Side-chain requirements of an antibody Fv designed against YajD

The site on the putative HNH nuclease YajD from Bacillus posed a problem of mixed chemistry. Its helices and loops placed isoleucine, leucine, proline and tyrosine among arginines and acidic residues, so a binder had to cover nonpolar surface without leaving the neighbouring charges buried and unpaired.

The target sequence was: MQPLTIPEIIKLYEQDKIIKFYKHPYWRKRIRMLALERDNSECQECKRKGKYSKGRNVHHIKELRDRPDLAYILSNLETLCIQCHNKEHGKEKNIVKKRCTIVDEERW

The starting Fv was: VH: QVQLVQSGAEVKKPGASVKVSCKASGYTFTDYYMHWVRQAPGQGLEWMGYIVPYNGFTKYNEKFKGKATMTSDTSASTAYMELSSLRSDDTAVYYCARYDHSNLSVLAYWGQGTTVTVSS VL: DIVMTQSPSTLSASVGDRVTITCKASQSLLKVLAWYQQKPGKAPKLLISDAKTLQSGVPSRFSGSGSGTEFTLTISSLQPDDFATYFCQQGVDEMLTFGQGTKLEIK

This is the structural model for those sequences.
Amino acid sequence: MQPLTIPEIIKLYEQDKIIKFYKHPYWRKRIRMLALERDNSECQECKRKGKYSKGRNVHHIKELRDRPDLAYILSNLETLCIQCHNKEHGKEKNIVKKRCTIVDEERW
Amino acid sequence: QVQLVQSGAEVKKPGASVKVSCKASGYTFTDYYMHWVRQAPGQGLEWMGYIVPYNGFTKYNEKFKGKATMTSDTSASTAYMELSSLRSDDTAVYYCARYDHSNLSVLAYWGQGTTVTVSS
Amino acid sequence: DIVMTQSPSTLSASVGDRVTITCKASQSLLKVLAWYQQKPGKAPKLLISDAKTLQSGVPSRFSGSGSGTEFTLTISSLQPDDFATYFCQQGVDEMLTFGQGTKLEIK
Repeated sequence: MQPLTIPEIIKLYEQDKIIKFYKHPYWRKRIRMLALERDNSECQECKRKGKYSKGRNVHHIKELRDRPDLAYILSNLETLCIQCHNKEHGKEKNIVKKRCTIVDEERW
Repeated sequence: QVQLVQSGAEVKKPGASVKVSCKASGYTFTDYYMHWVRQAPGQGLEWMGYIVPYNGFTKYNEKFKGKATMTSDTSASTAYMELSSLRSDDTAVYYCARYDHSNLSVLAYWGQGTTVTVSS
Repeated sequence: DIVMTQSPSTLSASVGDRVTITCKASQSLLKVLAWYQQKPGKAPKLLISDAKTLQSGVPSRFSGSGSGTEFTLTISSLQPDDFATYFCQQGVDEMLTFGQGTKLEIK
């Protein structure tokens, strides 16, 4: 199970196929799971507001497009609920994410 | 076969600078970070930072900001680390190291080390 | 910053002994801890990744355990080739922090 290299991640963006990064086993089975474990599967934005919400997505704090070198760095990742995750993507892009990262593949 | 071959030992006076090289072979140089680790005589290992050869980004251990400068030459598959304003406590062995192809959290390949000695 | 503390700093043992080296972290590493062996004049050699996973070519007498903040390296029956310095290393963030090392010496 080999991580994608920086050139490979950039190529996925150029091909409009970045969903393959999020479906890749190194992300799904290792990095995403480590971030969820660290965050107790709890939305970190809701936690900062004193509320509980189940974490559904692992979000890149510095965008993957801008910093592919930080793609797998746990300090650049935080767990968000679907609502908080969609809000973050609405600020950057007009793309509305589905409830599951894997489902996003079908729109690419 | 991954190999990291470093430049030879250096003896310097206080106030000078030194540039250590690390030539990579056996893999695509721009696909991987290059880490630098130092070891003072009789001491443990101390992570100094990394460079991303693909785009030149660097991350330094705060302790070495202003002391160390990491660069690379992708056409030569070579990473460099320059130490400025040398003092006697910069005497150490300096290693380049690359992470494992299946685990970015571990340093699987190491250069042979470059001894830098700073004495008057 | 994550602080890594190894114990003991020096360990004297005989061939055939079972030895245990401990690494403690100031905050949870999850499972993201590695062990290295270093002999005088040589670069460190990766032994164990993710607390418990032996690297290819590492003898089965080496084992790792632990998670969170406390980890151990065990050598079940010490061999002459095992006298070296051992380091733990955390990789949970972008900074790779090493423990101070444990020197394993012949008694």

Residues were numbered sequentially along each chain, rather than by an antibody convention. All structures were computed, and effects on binding were inferred from the modelled interfaces, not measured. Each variant was made from the best design up to that point, called the parent, and compared with it.

The heavy-chain substitutions S102R/S105A altered two CDR-H3 serines. Ser102 had grazed target Met1, Pro3 and Tyr26, and Ser105 target Arg30. The predicted effect on affinity was strongly detrimental. No reliable complex emerged; arginine may have been too large for the position, although its effect could not be separated from that of the alanine.

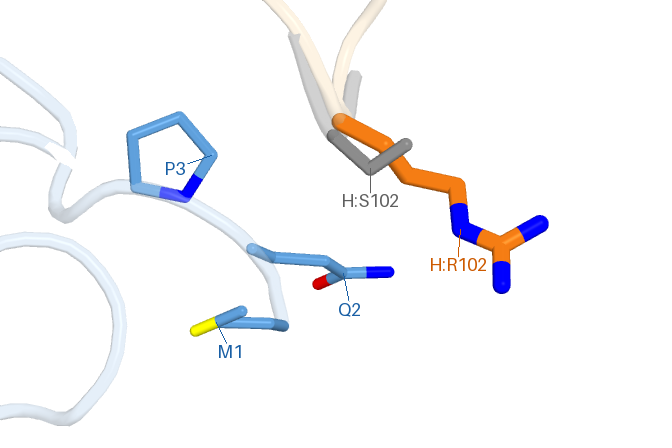
Heavy-chain S102R is shown with the old side chain in gray, the new one in orange, and target Met1, Gln2 and Pro3 in blue. These views use one predicted model apiece and draw its polar contacts as dashes; the description keeps to bonds found in a majority of the models.

Heavy-chain V52H was combined with light-chain L30I. Val52 had rested on target Ile6, and Leu30 on target Leu34, Glu37 and Arg38. Modelled binding showed a loss relative to the parent. Both new residues kept those partners, but heavy-chain Tyr33 lost contact with Ile6, suggesting that histidine may have disturbed the neighbouring packing.

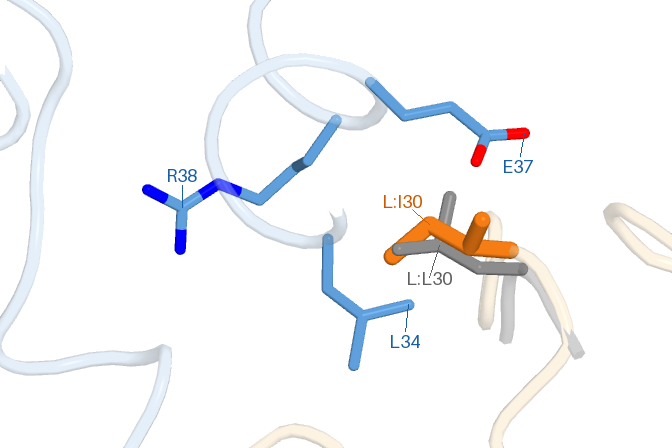
Light-chain L30I is shown with target Leu34, Glu37 and Arg38.

Heavy-chain N103S shortened a residue that had hydrogen-bonded to target Arg30. With this substitution, the binder was predicted to hold the target far less firmly. Its placement became uncertain, perhaps because serine could not reproduce the reach or shape of the amide.

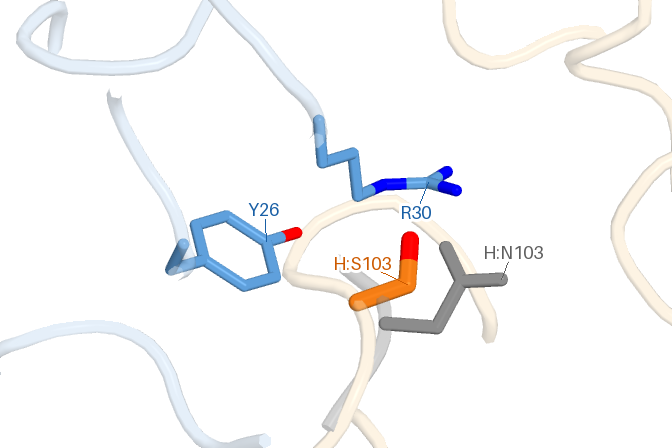
Heavy-chain N103S is shown with target Tyr26 and Arg30.

Heavy-chain H101D/L104P replaced a histidine lying against target Gln2 and a leucine that met target Pro3, Tyr26 and Tyr72, with a backbone hydrogen bond to Tyr26. This variant was expected to bind more tightly, and it became the parent. Asp101 only brushed Gln2 and Pro3, while Pro104 retained the packing against Pro3. Heavy-chain Tyr50 took over from Tyr33 at target Asp69, and heavy-chain Asp31 loosened from target Thr5. These contacts did not explain the gain. Proline may have stiffened the loop in a suitable shape, but neither substitution was tested alone.

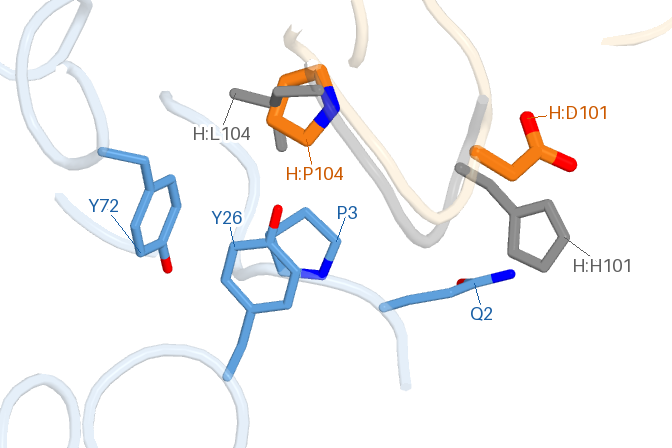
Heavy-chain H101D/L104P is shown with target Gln2, Pro3, Tyr26 and Tyr72.

Heavy-chain S102G removed a side chain in marginal contact with target Met1, Gln2, Pro3 and Tyr26. The computed effect on affinity was severely detrimental. Glycine stayed near most of these residues, and heavy-chain Asp31 regained target Thr5, so the cost may have come from added loop flexibility rather than lost contact.

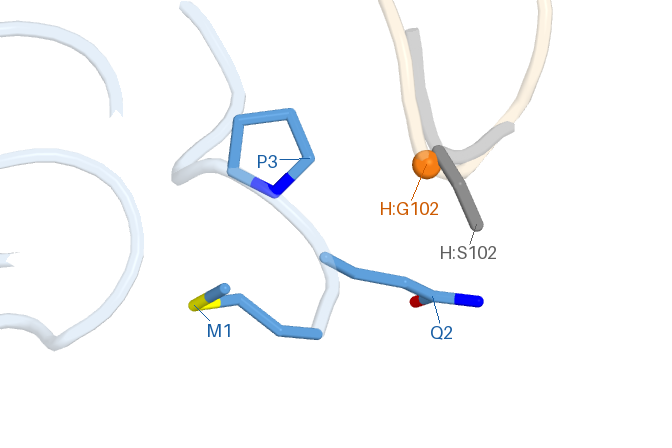
Heavy-chain S102G is shown with target Met1, Gln2 and Pro3.

Heavy-chain Y32H/N103S changed Tyr32, which had no persistent partner, and Asn103, which in this parent only skirted target Tyr26 and Arg30. The result for predicted binding was a large loss. The contacts were essentially unchanged and offered no explanation, although the earlier result for N103S made serine the likelier cause.

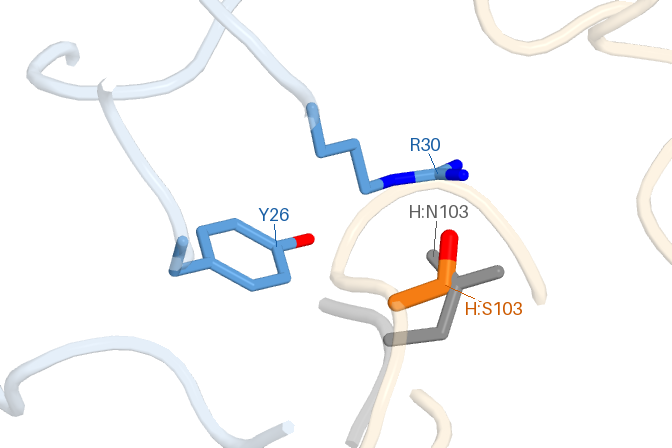
Heavy-chain N103S is shown beside target Tyr26 and Arg30.

Light-chain E94Y replaced a CDR-L3 glutamate that by now formed a salt bridge with target Arg67 and lay against Leu70. With tyrosine there, the modelled binder held the target much less firmly. No dependable binding geometry was found, plausibly because a neutral ring could not replace the carboxylate as a partner for arginine.

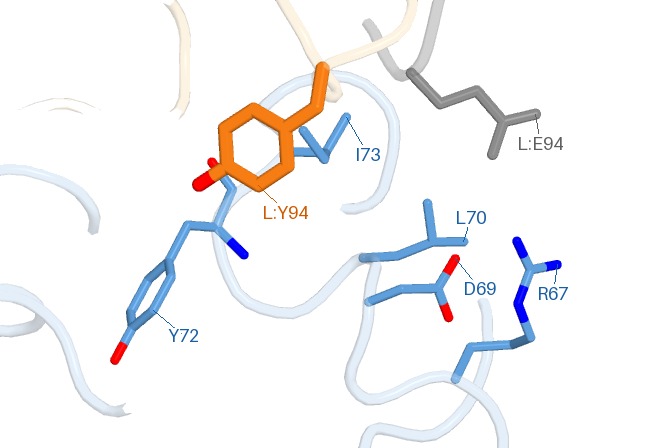
Light-chain E94Y, superimposed on the parent's pose, is shown with target Arg67, Asp69, Leu70, Tyr72 and Ile73.

Heavy-chain Y50A was paired with light-chain D93M. Tyr50 had packed against and hydrogen-bonded to target Asp69, whereas Asp93 had scarcely reached target Ile73 and Ser75. The prediction was that this variant might well bind about as tightly as the parent, which was retained. Ala50 lost Asp69, but heavy-chain Lys59 formed a salt bridge to it, Met93 settled against Ser75, and heavy-chain Asp31 met target Thr5. These gains may have offset the missing tyrosine.

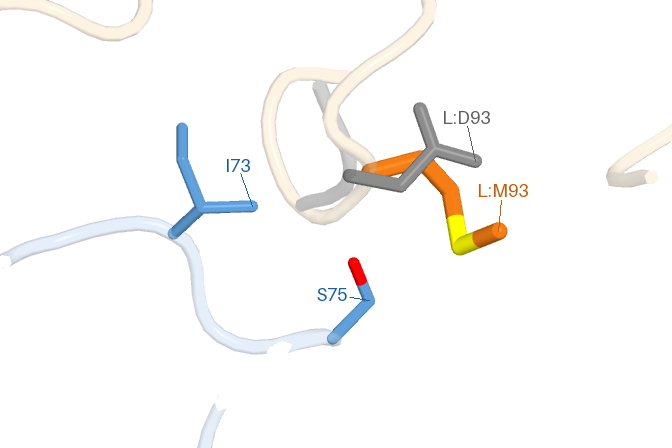
Light-chain D93M is shown with target Ile73 and Ser75.

Light-chain L30I/E94Y altered both the leucine covering target Leu34, Glu37 and Arg38 and the glutamate engaging target Arg67 and Leu70. The expected effect on affinity was strongly detrimental. The Fv could not be placed with confidence, as with E94Y alone, so removal of the salt bridge may have been sufficient.

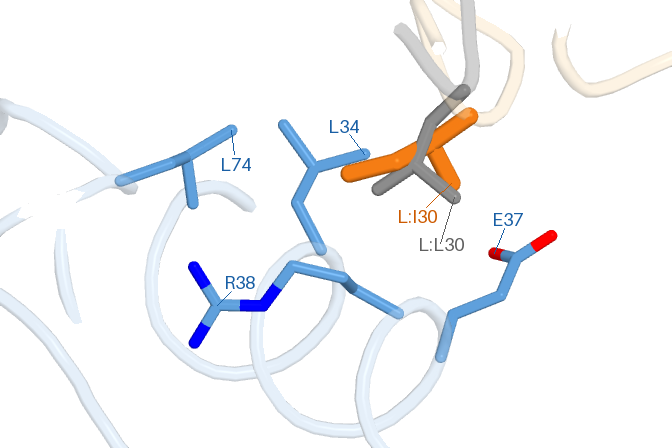
Light-chain L30I is shown with target Leu34, Glu37, Arg38 and Leu74.

Heavy-chain N103W put an indole where asparagine had lightly touched target Tyr26 and Arg30. Computed binding fell far below that of the parent. No credible complex was obtained. Tryptophan can stack against arginine, but this position may have lacked the room or geometry for it.

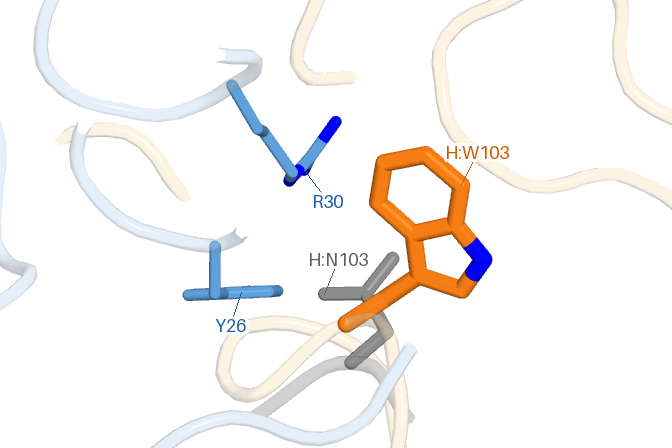
Heavy-chain N103W is shown with target Tyr26 and Arg30.

Heavy-chain N103S, at the same light contact with target Tyr26 and Arg30, was next joined by light-chain M95R, at a residue with no stable target contact. With both, the binder was predicted to hold the target far less firmly. Its pose was unresolved. The serine could have accounted for this, leaving the effect of arginine unknown.

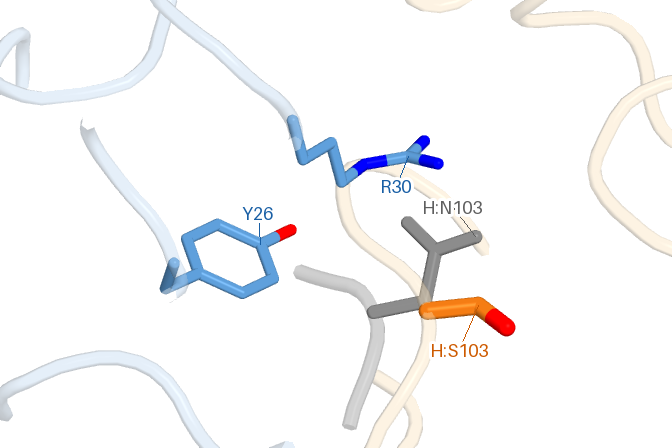
Heavy-chain N103S, superimposed on the parent's pose, is shown with target Tyr26 and Arg30.

Heavy-chain D101W and light-chain D93E replaced two aspartates, the former just reaching target Gln2 and Pro3 and the latter target Ile73 and Ser75. This variant was expected to bind much less tightly than the parent. It gave no trustworthy structure, and the added size at either position could have been responsible.

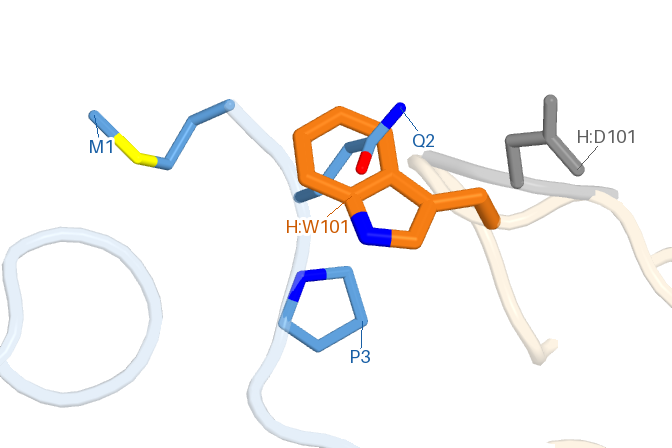
Heavy-chain D101W, superimposed on the parent's pose, is shown with target Met1, Gln2 and Pro3.

Heavy-chain S105T added a methyl group to a residue that made no sustained contact with the target in this parent. The predicted effect on affinity was beneficial, and the substitution was carried forward. Thr105 also stayed clear of the target, but neighbouring Pro104 now reached target Tyr72. The branched side chain may therefore have acted indirectly, by adjusting the shape of CDR-H3.

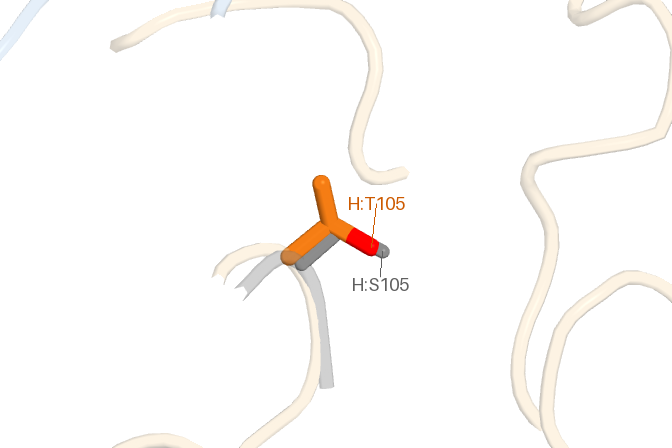
Heavy-chain S105T is shown with no target residue close enough to be drawn.

Light-chain D93M was then made alone, in a parent whose Asp93 both touched and hydrogen-bonded to target Ser75. Modelled binding showed a large loss. Methionine kept the packing but not the hydrogen bond, and the backbone of light-chain Val92 also lost a hydrogen bond to Ser75. The earlier tolerance of D93M alongside heavy-chain Y50A may have reflected a parent in which Asp93 had not yet formed its bond.

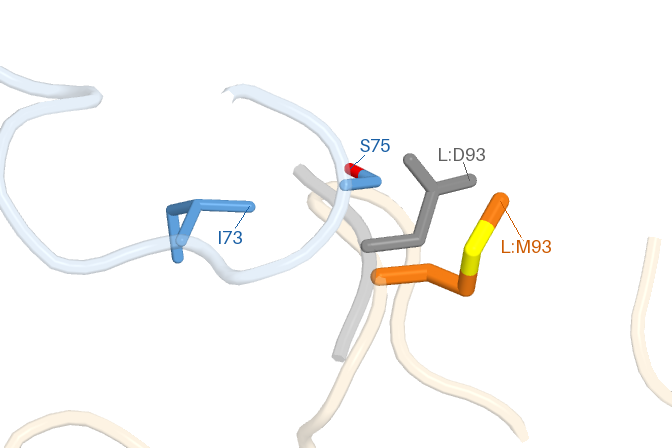
Light-chain D93M is shown beside target Ile73 and Ser75.

Heavy-chain D31T was combined with light-chain L30V. Asp31 had grazed target Thr5, Ile6 and Pro7, while Leu30 had covered target Leu34, Glu37 and Arg38. With this pair, the binder was predicted to hold the target more firmly, and it became the parent. Thr31 packed against Thr5, and Val30 kept Glu37 and Arg38 while giving up Leu34. Neutral threonine may have suited its largely nonpolar surroundings better than a carboxylate, but the two contributions were not separated.

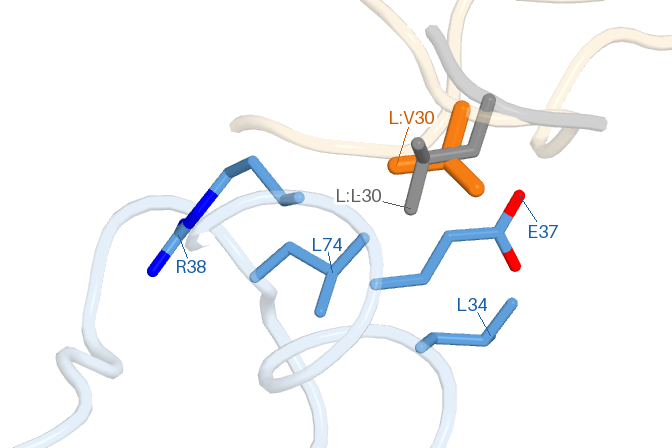
Light-chain L30V is shown with target Leu34, Glu37, Arg38 and Leu74.

Light-chain D93F exchanged the aspartate hydrogen-bonded to target Ser75 for an aromatic residue. Taken alone, it was expected to make binding far weaker than in the parent. No reliable pose remained. Phenylalanine could not supply the carboxylate's hydrogen bond, which probably mattered here as it had with methionine.

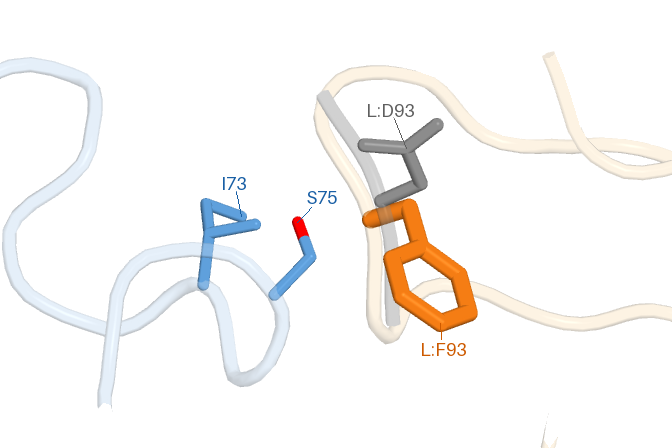
Light-chain D93F is shown with target Ile73 and Ser75.

Heavy-chain D101Y replaced the aspartate at the edge of target Gln2 and Pro3. The computed effect on affinity was strongly detrimental. Tyr101 packed against Gln2, but heavy-chain Pro104 lost target Tyr72 and light-chain Asp93 lost its hydrogen bond to target Ser75. Accommodating the ring may have shifted the Fv enough to disturb both chains.

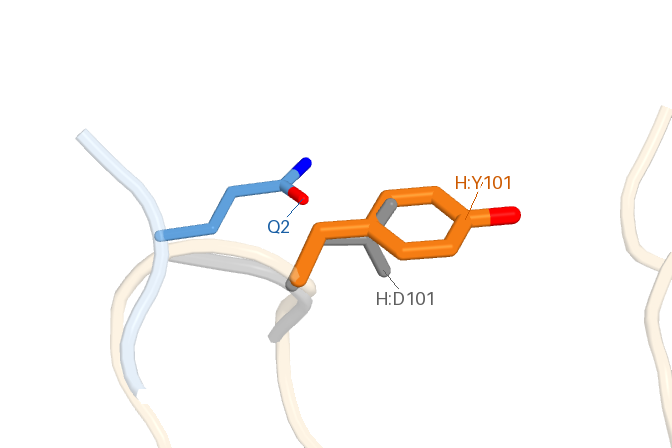
Heavy-chain D101Y is shown with target Gln2.

Heavy-chain N103Q and light-chain V30W enlarged the asparagine bordering target Tyr26 and Arg30 and the valine resting on target Glu37 and Arg38. The result for predicted binding was a large loss relative to the parent. The complex could not be modelled with confidence, and crowding at either position was a possible cause.

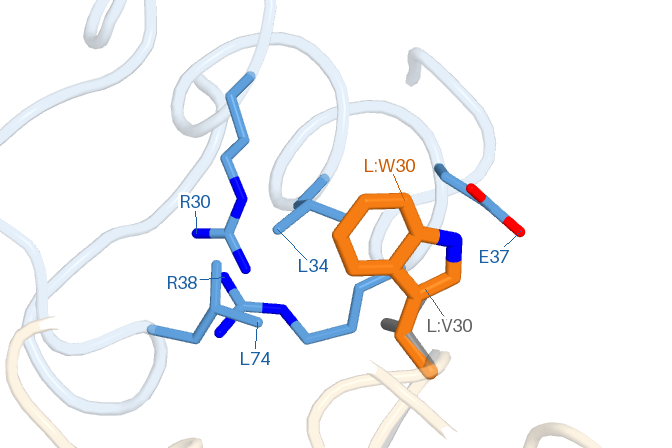
Light-chain V30W, superimposed on the parent's pose, is shown with target Arg30, Leu34, Glu37, Arg38 and Leu74.

The best design overall carried heavy-chain D31T/H101D/L104P/S105T and light-chain L30V. Its interface was modelled with confidence, and its predicted binding was far better than that of the starting Fv.

Its sequence was: VH: QVQLVQSGAEVKKPGASVKVSCKASGYTFTTYYMHWVRQAPGQGLEWMGYIVPYNGFTKYNEKFKGKATMTSDTSASTAYMELSSLRSDDTAVYYCARYDDSNPTVLAYWGQGTTVTVSS VL: DIVMTQSPSTLSASVGDRVTITCKASQSLVKVLAWYQQKPGKAPKLLISDAKTLQSGVPSRFSGSGSGTEFTLTISSLQPDDFATYFCQQGVDEMLTFGQGTKLEIK

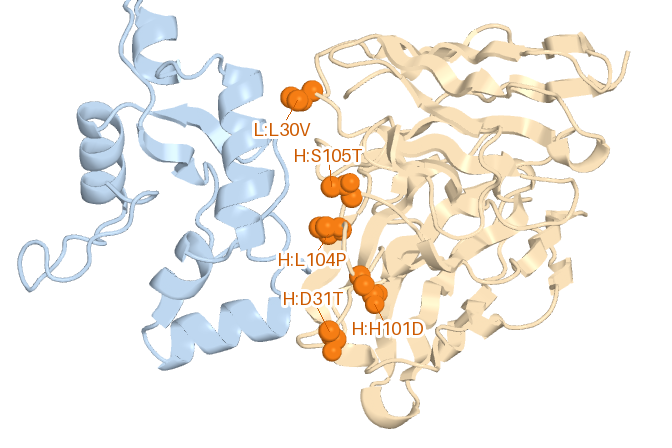
The final complex is shown with the target in pale blue, the binder in pale orange and the side chains that differ from the start as orange spheres.

Taken together, the predictions favored a heavy chain that covered the target's nonpolar surface: Thr31 on Thr5, Tyr33 and Val52 on Ile6, Tyr54 on Pro7 and Ile10, and Pro104 on Pro3, Tyr26 and Tyr72. Heavy-chain Phe57 lay against target Arg67 and Asp69, and Tyr50 bonded to Asp69, although that tyrosine appeared replaceable in one combination. From the light chain they favored carboxylates matched to polar target groups, namely Asp50 with Arg30, Glu94 with Arg67 and Asp93 with Ser75. The light-chain Val92 backbone bonded to target Leu74 and Ser75, Lys31 covered target Leu34, and a compact aliphatic residue at position 30 sufficed against target Glu37 and Arg38.

In CDR-H3, the predictions favored the compact sequence Asp101, Ser102, Asn103, Pro104 and Thr105, even though most of it made little contact with the target. They disfavored large aromatics at heavy-chain positions 101 and 103, glycine at 102, every variant that replaced Asn103, and removal of the light-chain carboxylates at 93 and 94 once these had polar partners.